The target was the putative elongation factor 1-delta from Entamoeba.

Target sequence: MADDMDLFGEMTPEEIEAEKKRKEAKEAAKKAEPVGQSQIVYDIKPWGEDTNLDEMEAAVRAITREGLEWKGSERKDVAYGIKKLTIICNVLDSVDTESVQEEIEGLEDYVQSVDIVSFNKL

Starting minibinder: SEDEARIARHRRILFLYRRQVRFLKEAHAERARELEEKLREGASEEEKEKLRFLMQMTIDTRRKIKRELQRVLAESLFREAQKERMREFIRSI

Backbone model:
């Protein structure tokens, strides 16, 4: 029976390269189709009231994809001095939005959770 | 192949969420210790309620991750032994 350790192990360089190639192929396939545009509103909750929201937003905006355009943002009260970041982006259909959300969730110094508030075709 | 890509994607999701669950549990435990201290000091209700809210946020996020991983498990192409280890992890979240 094969070793089950690979589910809980670290990603190998080969696995990282395979994921990069998957993302590149997925983006290429999306570009070959007629392209629409959508608007996504994310609610991004920090770890607490002392999370640096300016740094968090900068890290989110540093996420780039061809066809992804970050738009306006707002800080909204949650409770007890804790604020969430509500941020808007426009994405062409060619954009792998799963990978964008995973990158936001991976900002572990800042981001506790991400929710999609709206996802509308433009 | 598509099967291999799907398995790799699901392993990546498991890796990311396993790490995030660790951070959430650590944050929850830290806040629980802080709340216990505030109770002994007779801190204001607002300070105590803030800590309870922060702890609840970690619980809510862990529940979301649990639901996502249950969906991944249901759709997975993992071998049965691997699925059982994943079920065990999901129960621990």
């Amino acid at each position: 029976m094969a070793d089950d350790m690979d589910l809980f192990g670290e990603m190998t360089p080969e696995e990282i390269e395979a994921e990069k190639k998957r993302k590149e192929a997925k983006e290429a396939a999306k570009k070959a189709e007629p392209v629409g545009q959508s608007q996504i509103v994310y609610d991004i909750k920090p770890w607490g009231e002392d999370t640096n929201l300016d740094e968090m937003e900068a890290a989110v905006r540093a996420i780039t994809r061809e066809g992804l355009e970050w738009k306006g943002s707002e800080r909204k009260d949650v409770a007890y001095g804790i604020k969430k970041l509500t941020i808007i982006c426009n994405v062409l259909d060619s954009v792998d939005t799963e990978s964008v959300q995973e990158e936001i969730e991976g900002l572990e110094d800042y981001v506790q959770s991400v929710d999609i508030v709206s996802f509308n075709k433009l | 192949s598509e099967d291999e890509a799907r398995i790799a994607r699901h392993r990546r999701i498991l890796f990311l969420y396993r790490r995030q669950v660790r951070f959430l549990k650590e944050a929850h435990a830290e806040r629980a210790r802080e709340l216990e201290e505030k109770l002994r000091e007779g801190a204001s209700e607002e300070e105590k309620e803030k800590l309870r809210f922060l702890m609840q946020m970690t619980i809510d996020t862990r529940r979301k991750i649990k639901r996502e991983l249950q969906r991944v498990l249901a759709e997975s192409l993992f071998r049965e032994a691997q699925k059982e280890r994943m079920r065990e992890f999901i129960r621990s979240i």

All structures and effects described here are predictions from a structural model, plausible but not confirmed by measurement.

## Round 1: M57->Y

In the starting sequence, the first working design, M57 on helix 2 lay against the target's K45 and Q112. With tyrosine there, the design was predicted to bind far worse. Y57 hydrogen-bonded to the backbone of target P46 and touched I82 and Q112, but it left K45 and the binder shifted, disturbing contacts as far away as its own R11 and F15. The rigid ring probably could not fit where the flexible methionine had, and M57 stayed.

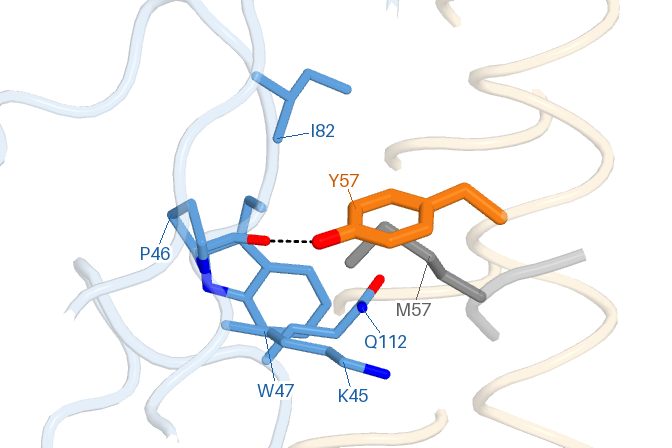
M57->Y near target K45, P46, W47, I82 and Q112, with the old side chain in gray, the new one in orange and target residues in blue. Dashes in these pictures mark polar contacts in a single prediction; a bond that most other predictions lack is treated as absent in the text.

## Round 2: L54->M

The binder's L54, also on helix 2, rested on target I82. Methionine left predicted affinity about where it was. M54 touched the same isoleucine, suggesting that another hydrophobic chain of similar size could do the job. The working design kept leucine.

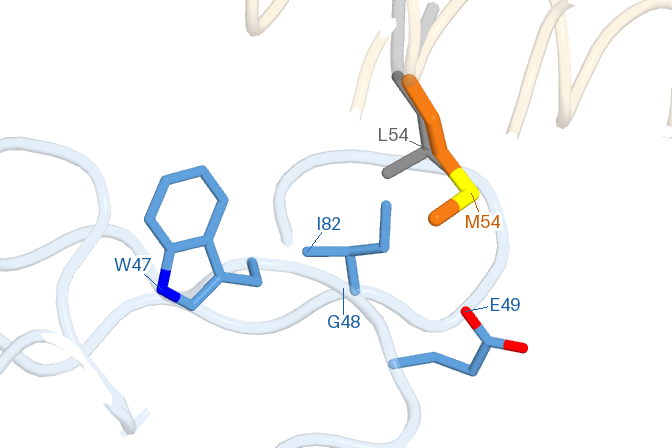
L54->M beside target W47, G48, E49 and I82.

## Round 3: K64->H

K64 on helix 2 formed a salt bridge with target D115 and a hydrogen bond to the backbone of V114. Histidine was predicted to diminish binding severely and was not kept. The variant could not be placed reliably on the target, so its contacts were unknown. Histidine is shorter and mostly uncharged, and likely could not replace lysine's interactions.

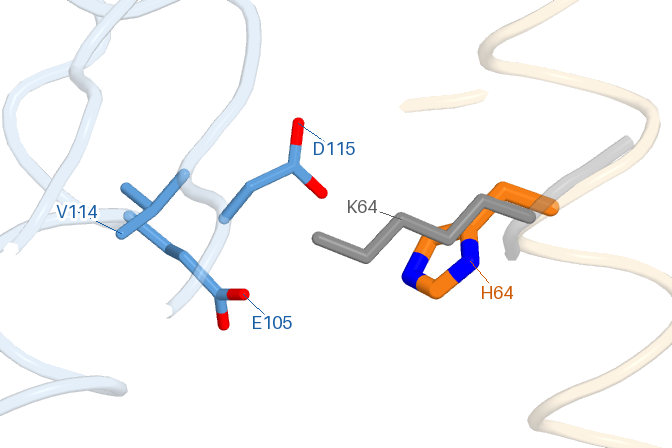
K64->H laid onto the earlier design's pose, with target E105, V114 and D115.

## Round 4: L54->W

This mutation put tryptophan in place of the binder leucine that touched target I82. Predicted affinity fell, and L54 remained. W54 reached the target's P46, W47 and G48 as well as I82, so lack of contact did not explain the drop. The large ring may have crowded the loop around W47.

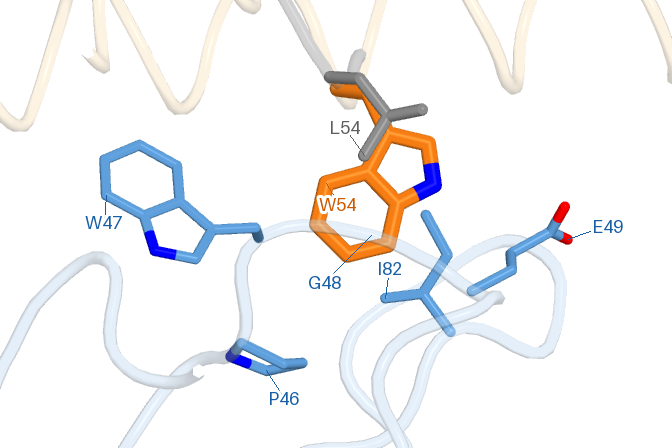
L54->W among target P46, W47, G48, E49 and I82.

## Round 5: K50->I

K50 on helix 2 lay along the target's E49 and Y80 and made a salt bridge with that glutamate. The isoleucine variant was predicted to bind much worse and was set aside. I50 still touched Y80 but lost target E49, and binder A27 came away from target W47. Lysine seemed to do two jobs, offering a hydrocarbon stem to the ring and a charge to the acid, and isoleucine could do only the first.

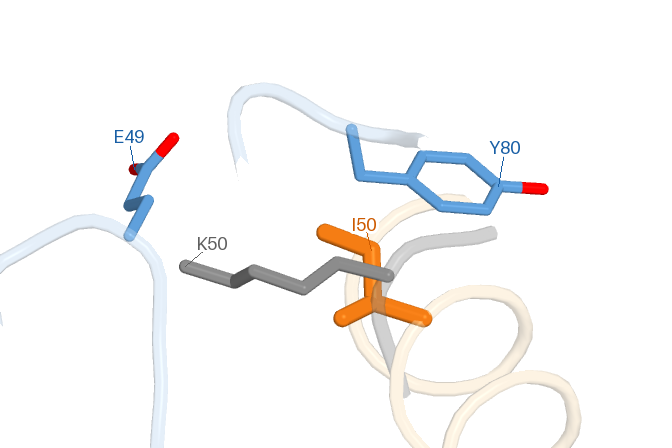
K50->I with target E49 and Y80.

## Round 6: R12->K

On helix 1, R12 touched target M11 and E19 and formed salt bridges with E19 and E102, while sitting near the target's positively charged R22. Lysine made no appreciable difference to predicted binding. K12 kept the E102 bridge and contact with E19, but gave up M11 and the E19 bridge and lay near another positive residue, target K23. Arginine's exact contacts appeared dispensable, though it stayed in the working design.

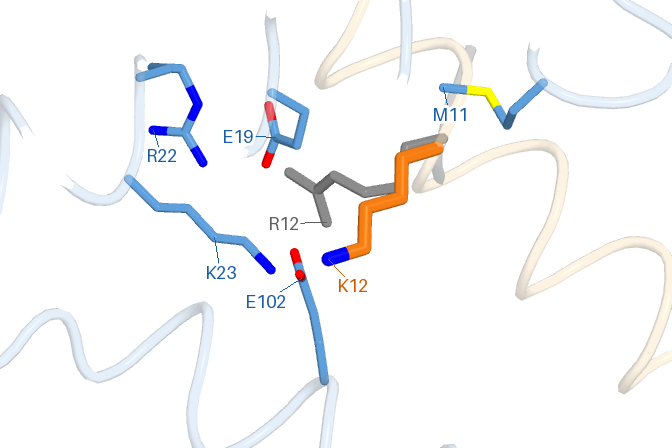
R12->K amid target M11, E19, R22, K23 and E102.

## Round 7: R12->H

The same binder arginine, bridged to target E19 and E102, was next replaced by histidine. This variant was predicted to bind about as well as the working design, which was left as it was. H12 rested against E19 with no salt bridge. Losing attraction to the acids may have been offset by losing repulsion from the target's R22.

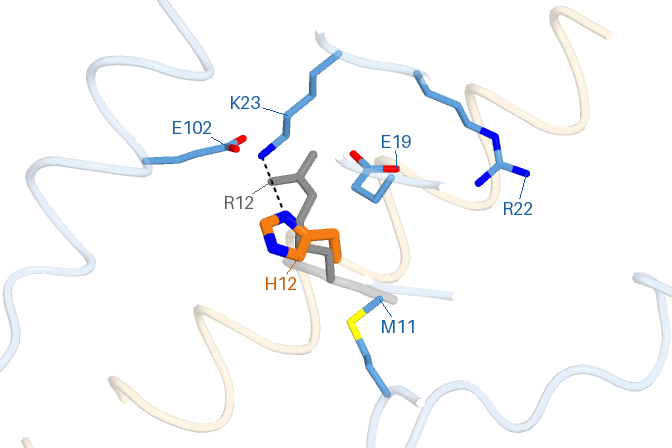
R12->H amid target M11, E19, R22, K23 and E102.

## Round 8: E4->L

E4, near the start of helix 1, had no lasting contact with the target. Leucine was predicted to boost binding and entered the working design. L4 settled against target A18, while binder A5 met target R22 and binder A8 met target E15, although contacts with the target's L7 and F8 were lost elsewhere. A hydrophobic side chain probably suited the alanine surface, and removing a negative charge near target E14 and E15 may also have helped.

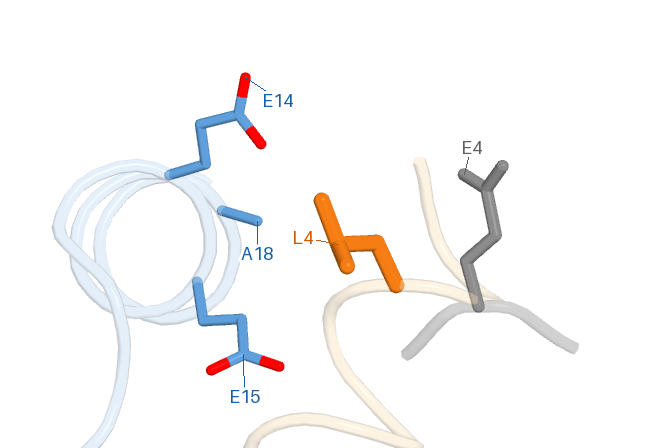
E4->L facing target E14, E15 and A18.

## Round 9: R12->I

In the updated working design, R12 touched target M11, paired with E19 and E102, and lay near K23. With isoleucine, predicted affinity fell steeply, so arginine was retained. No dependable model of the complex emerged to show why. Since histidine had been tolerated, charge loss alone was an unlikely cause. A nonpolar, beta-branched residue may have been a poor match for such charged surroundings.

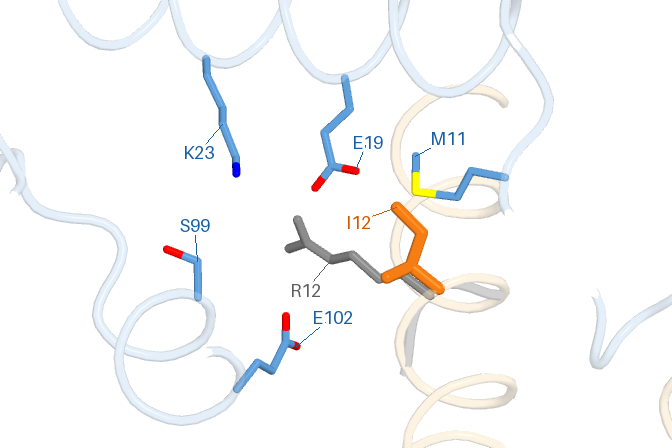
R12->I laid onto the earlier design's pose, with target M11, E19, K23, S99 and E102.

## Round 10: T61->S

T61 on helix 2 hydrogen-bonded to target Q112 and leaned on S113. Serine, just a methyl group smaller, was predicted to diminish binding sharply and was dropped. S61 bonded to target D115 instead, and binder M57 lost its backbone hydrogen bond with Q112. Threonine's methyl likely both filled space against S113 and kept the hydroxyl pointed at Q112.

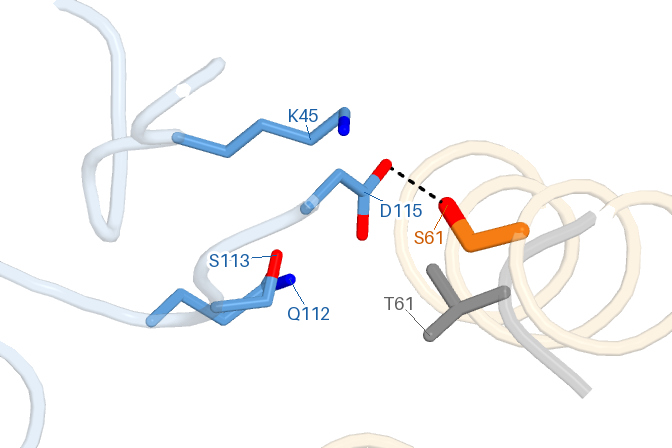
T61->S near target K45, Q112, S113 and D115.

## Round 11: R22->G

The binder's own R22, on helix 1, made no consistent contact with the target. Predicted affinity rose when it became glycine, and the mutation was carried forward alongside L4. G22 made no steady contact either, though binder Q20 gained a hydrogen bond to the backbone of target E105. The contacts offered no clear explanation, and since glycine usually destabilizes helices, this result should not be generalized.

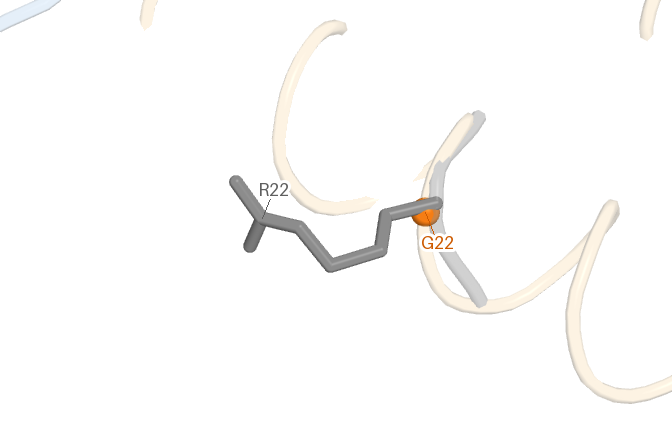
R22->G on the binder, with no target residue near enough to be drawn.

## Round 12: A81->Y

A81 on helix 3 had no regular partner on the target. Predicted binding was essentially unchanged with tyrosine, and alanine stayed. Y81 did reach target D4 with a hydrogen bond, but a bond so near the chain's end, probably exposed and competing with water, may have been worth little.

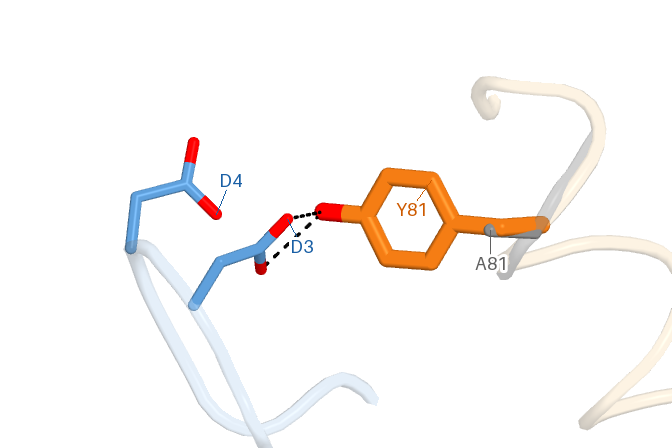
A81->Y next to target D3 and D4.

## Round 13: M57->H

Binder M57 still lay against target K45 and Q112, with a backbone hydrogen bond to the latter. The histidine variant was predicted to bind far worse and was discarded. Its position on the target was too uncertain for contacts to be read. Together with the tyrosine result, this suggested that the site suited a slender, flexible chain over a ring.

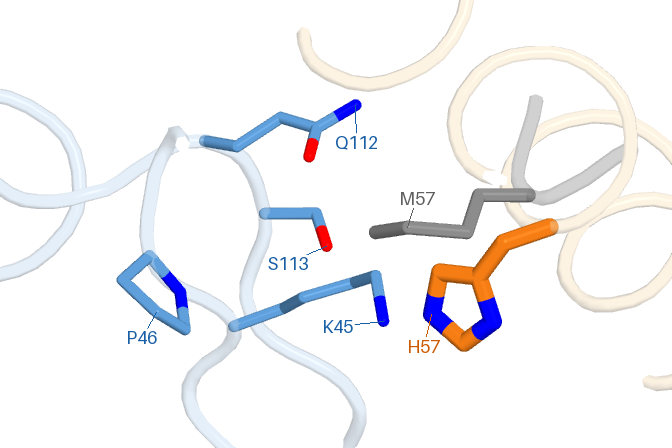
M57->H near target K45, P46, Q112 and S113.

## Round 14: Y17->K

Y17 on helix 1 hydrogen-bonded to target E105. With lysine, the design was predicted to bind better, and K17 joined L4 and G22 in the working design. It formed a salt bridge with E105, and binder R12 gained one with target E98, while Q20 lost its bond to the E105 backbone. A positive charge probably complemented this acidic target helix better than a neutral hydroxyl did.

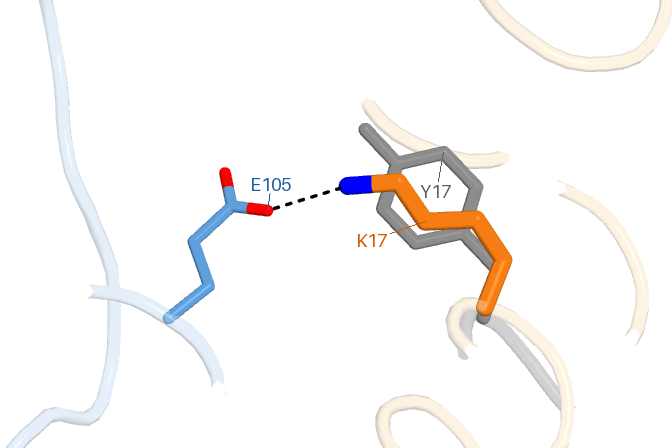
Y17->K opposite target E105.

## Round 15: R85->K

R85 on helix 3 donated a hydrogen bond to the backbone of target M5. Predicted affinity held roughly level with lysine, which was not adopted. K85 lost that bond and only grazed target F8, implying that the bond had contributed little.

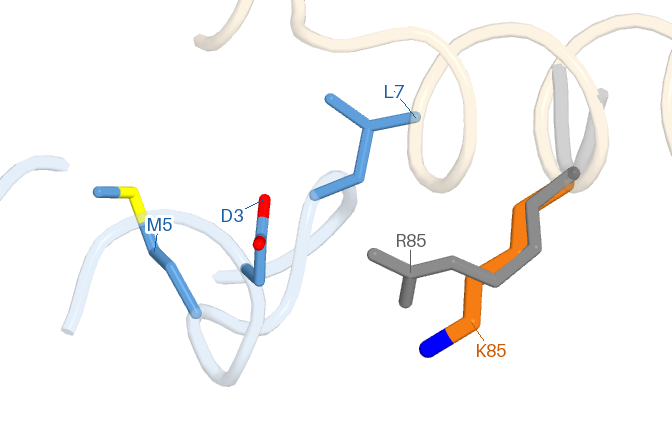
R85->K near target D3, M5 and L7.

## Round 16: R9->H

R9 on helix 1 formed a salt bridge with target E98. Histidine was predicted neither to boost nor to diminish binding noticeably, and arginine was kept. H9 hydrogen-bonded to target E19 and E98, and binder R11 gained a bond to the backbone of target L7, while R12 lost its bridge to E98. The new hydrogen bonds may have roughly balanced the lost charge pairs.

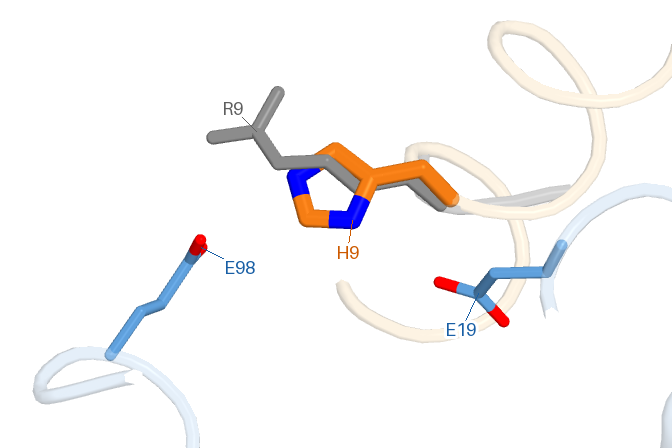
R9->H with target E19 and E98.

## The best design and what the target wants

The best design carried E4->L + Y17->K + R22->G and was predicted to bind far better than the start, with a confidently modelled interface.

Its sequence: SEDLARIARHRRILFLKRRQVGFLKEAHAERARELEEKLREGASEEEKEKLRFLMQMTIDTRRKIKRELQRVLAESLFREAQKERMREFIRSI

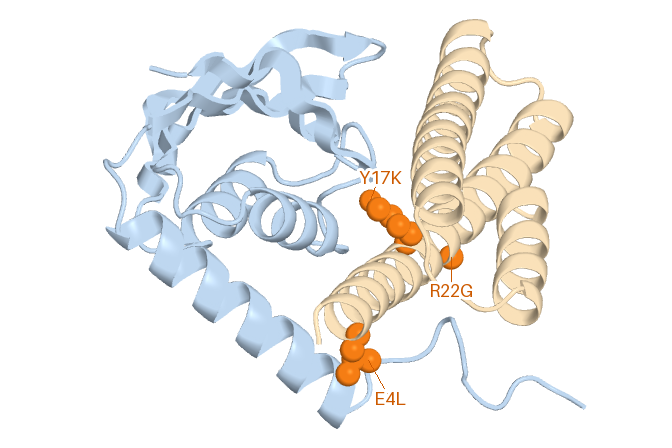
The whole final complex, with the target in pale blue, the binder in pale orange and the side chains that differ from the start as orange spheres.

The predictions favored conserving the binding face of helix 2. That meant lysine at 50 for target E49 and Y80, flexible methionine at 57 against K45 and Q112, threonine at 61 for Q112 and S113, and lysine at 64 for V114 and D115. Position 54 suited a medium-sized hydrophobic residue, leucine or methionine, against target I82.

On helix 1, they favored leucine at 4 against target A18, a positive charge at 17 for E105, and arginine, lysine or histidine at 12. Glycine at 22 was also favored, for unclear reasons, while positions 9, 81 and 85 tolerated the substitutions tried. In the model, binder L14, F15, F78 and F89 surrounded target L7 and F8, binder F23, L24 and A27 covered target W47, and binder F53 lay on the target's Y80 loop, although none of these positions was varied.

The predictions argued against rings at 57, tryptophan at 54, isoleucine at 12 or 50, serine at 61 and histidine at 64. Added contacts alone did not ensure higher predicted affinity, which seemed to depend more on matching the shape and charge of each site.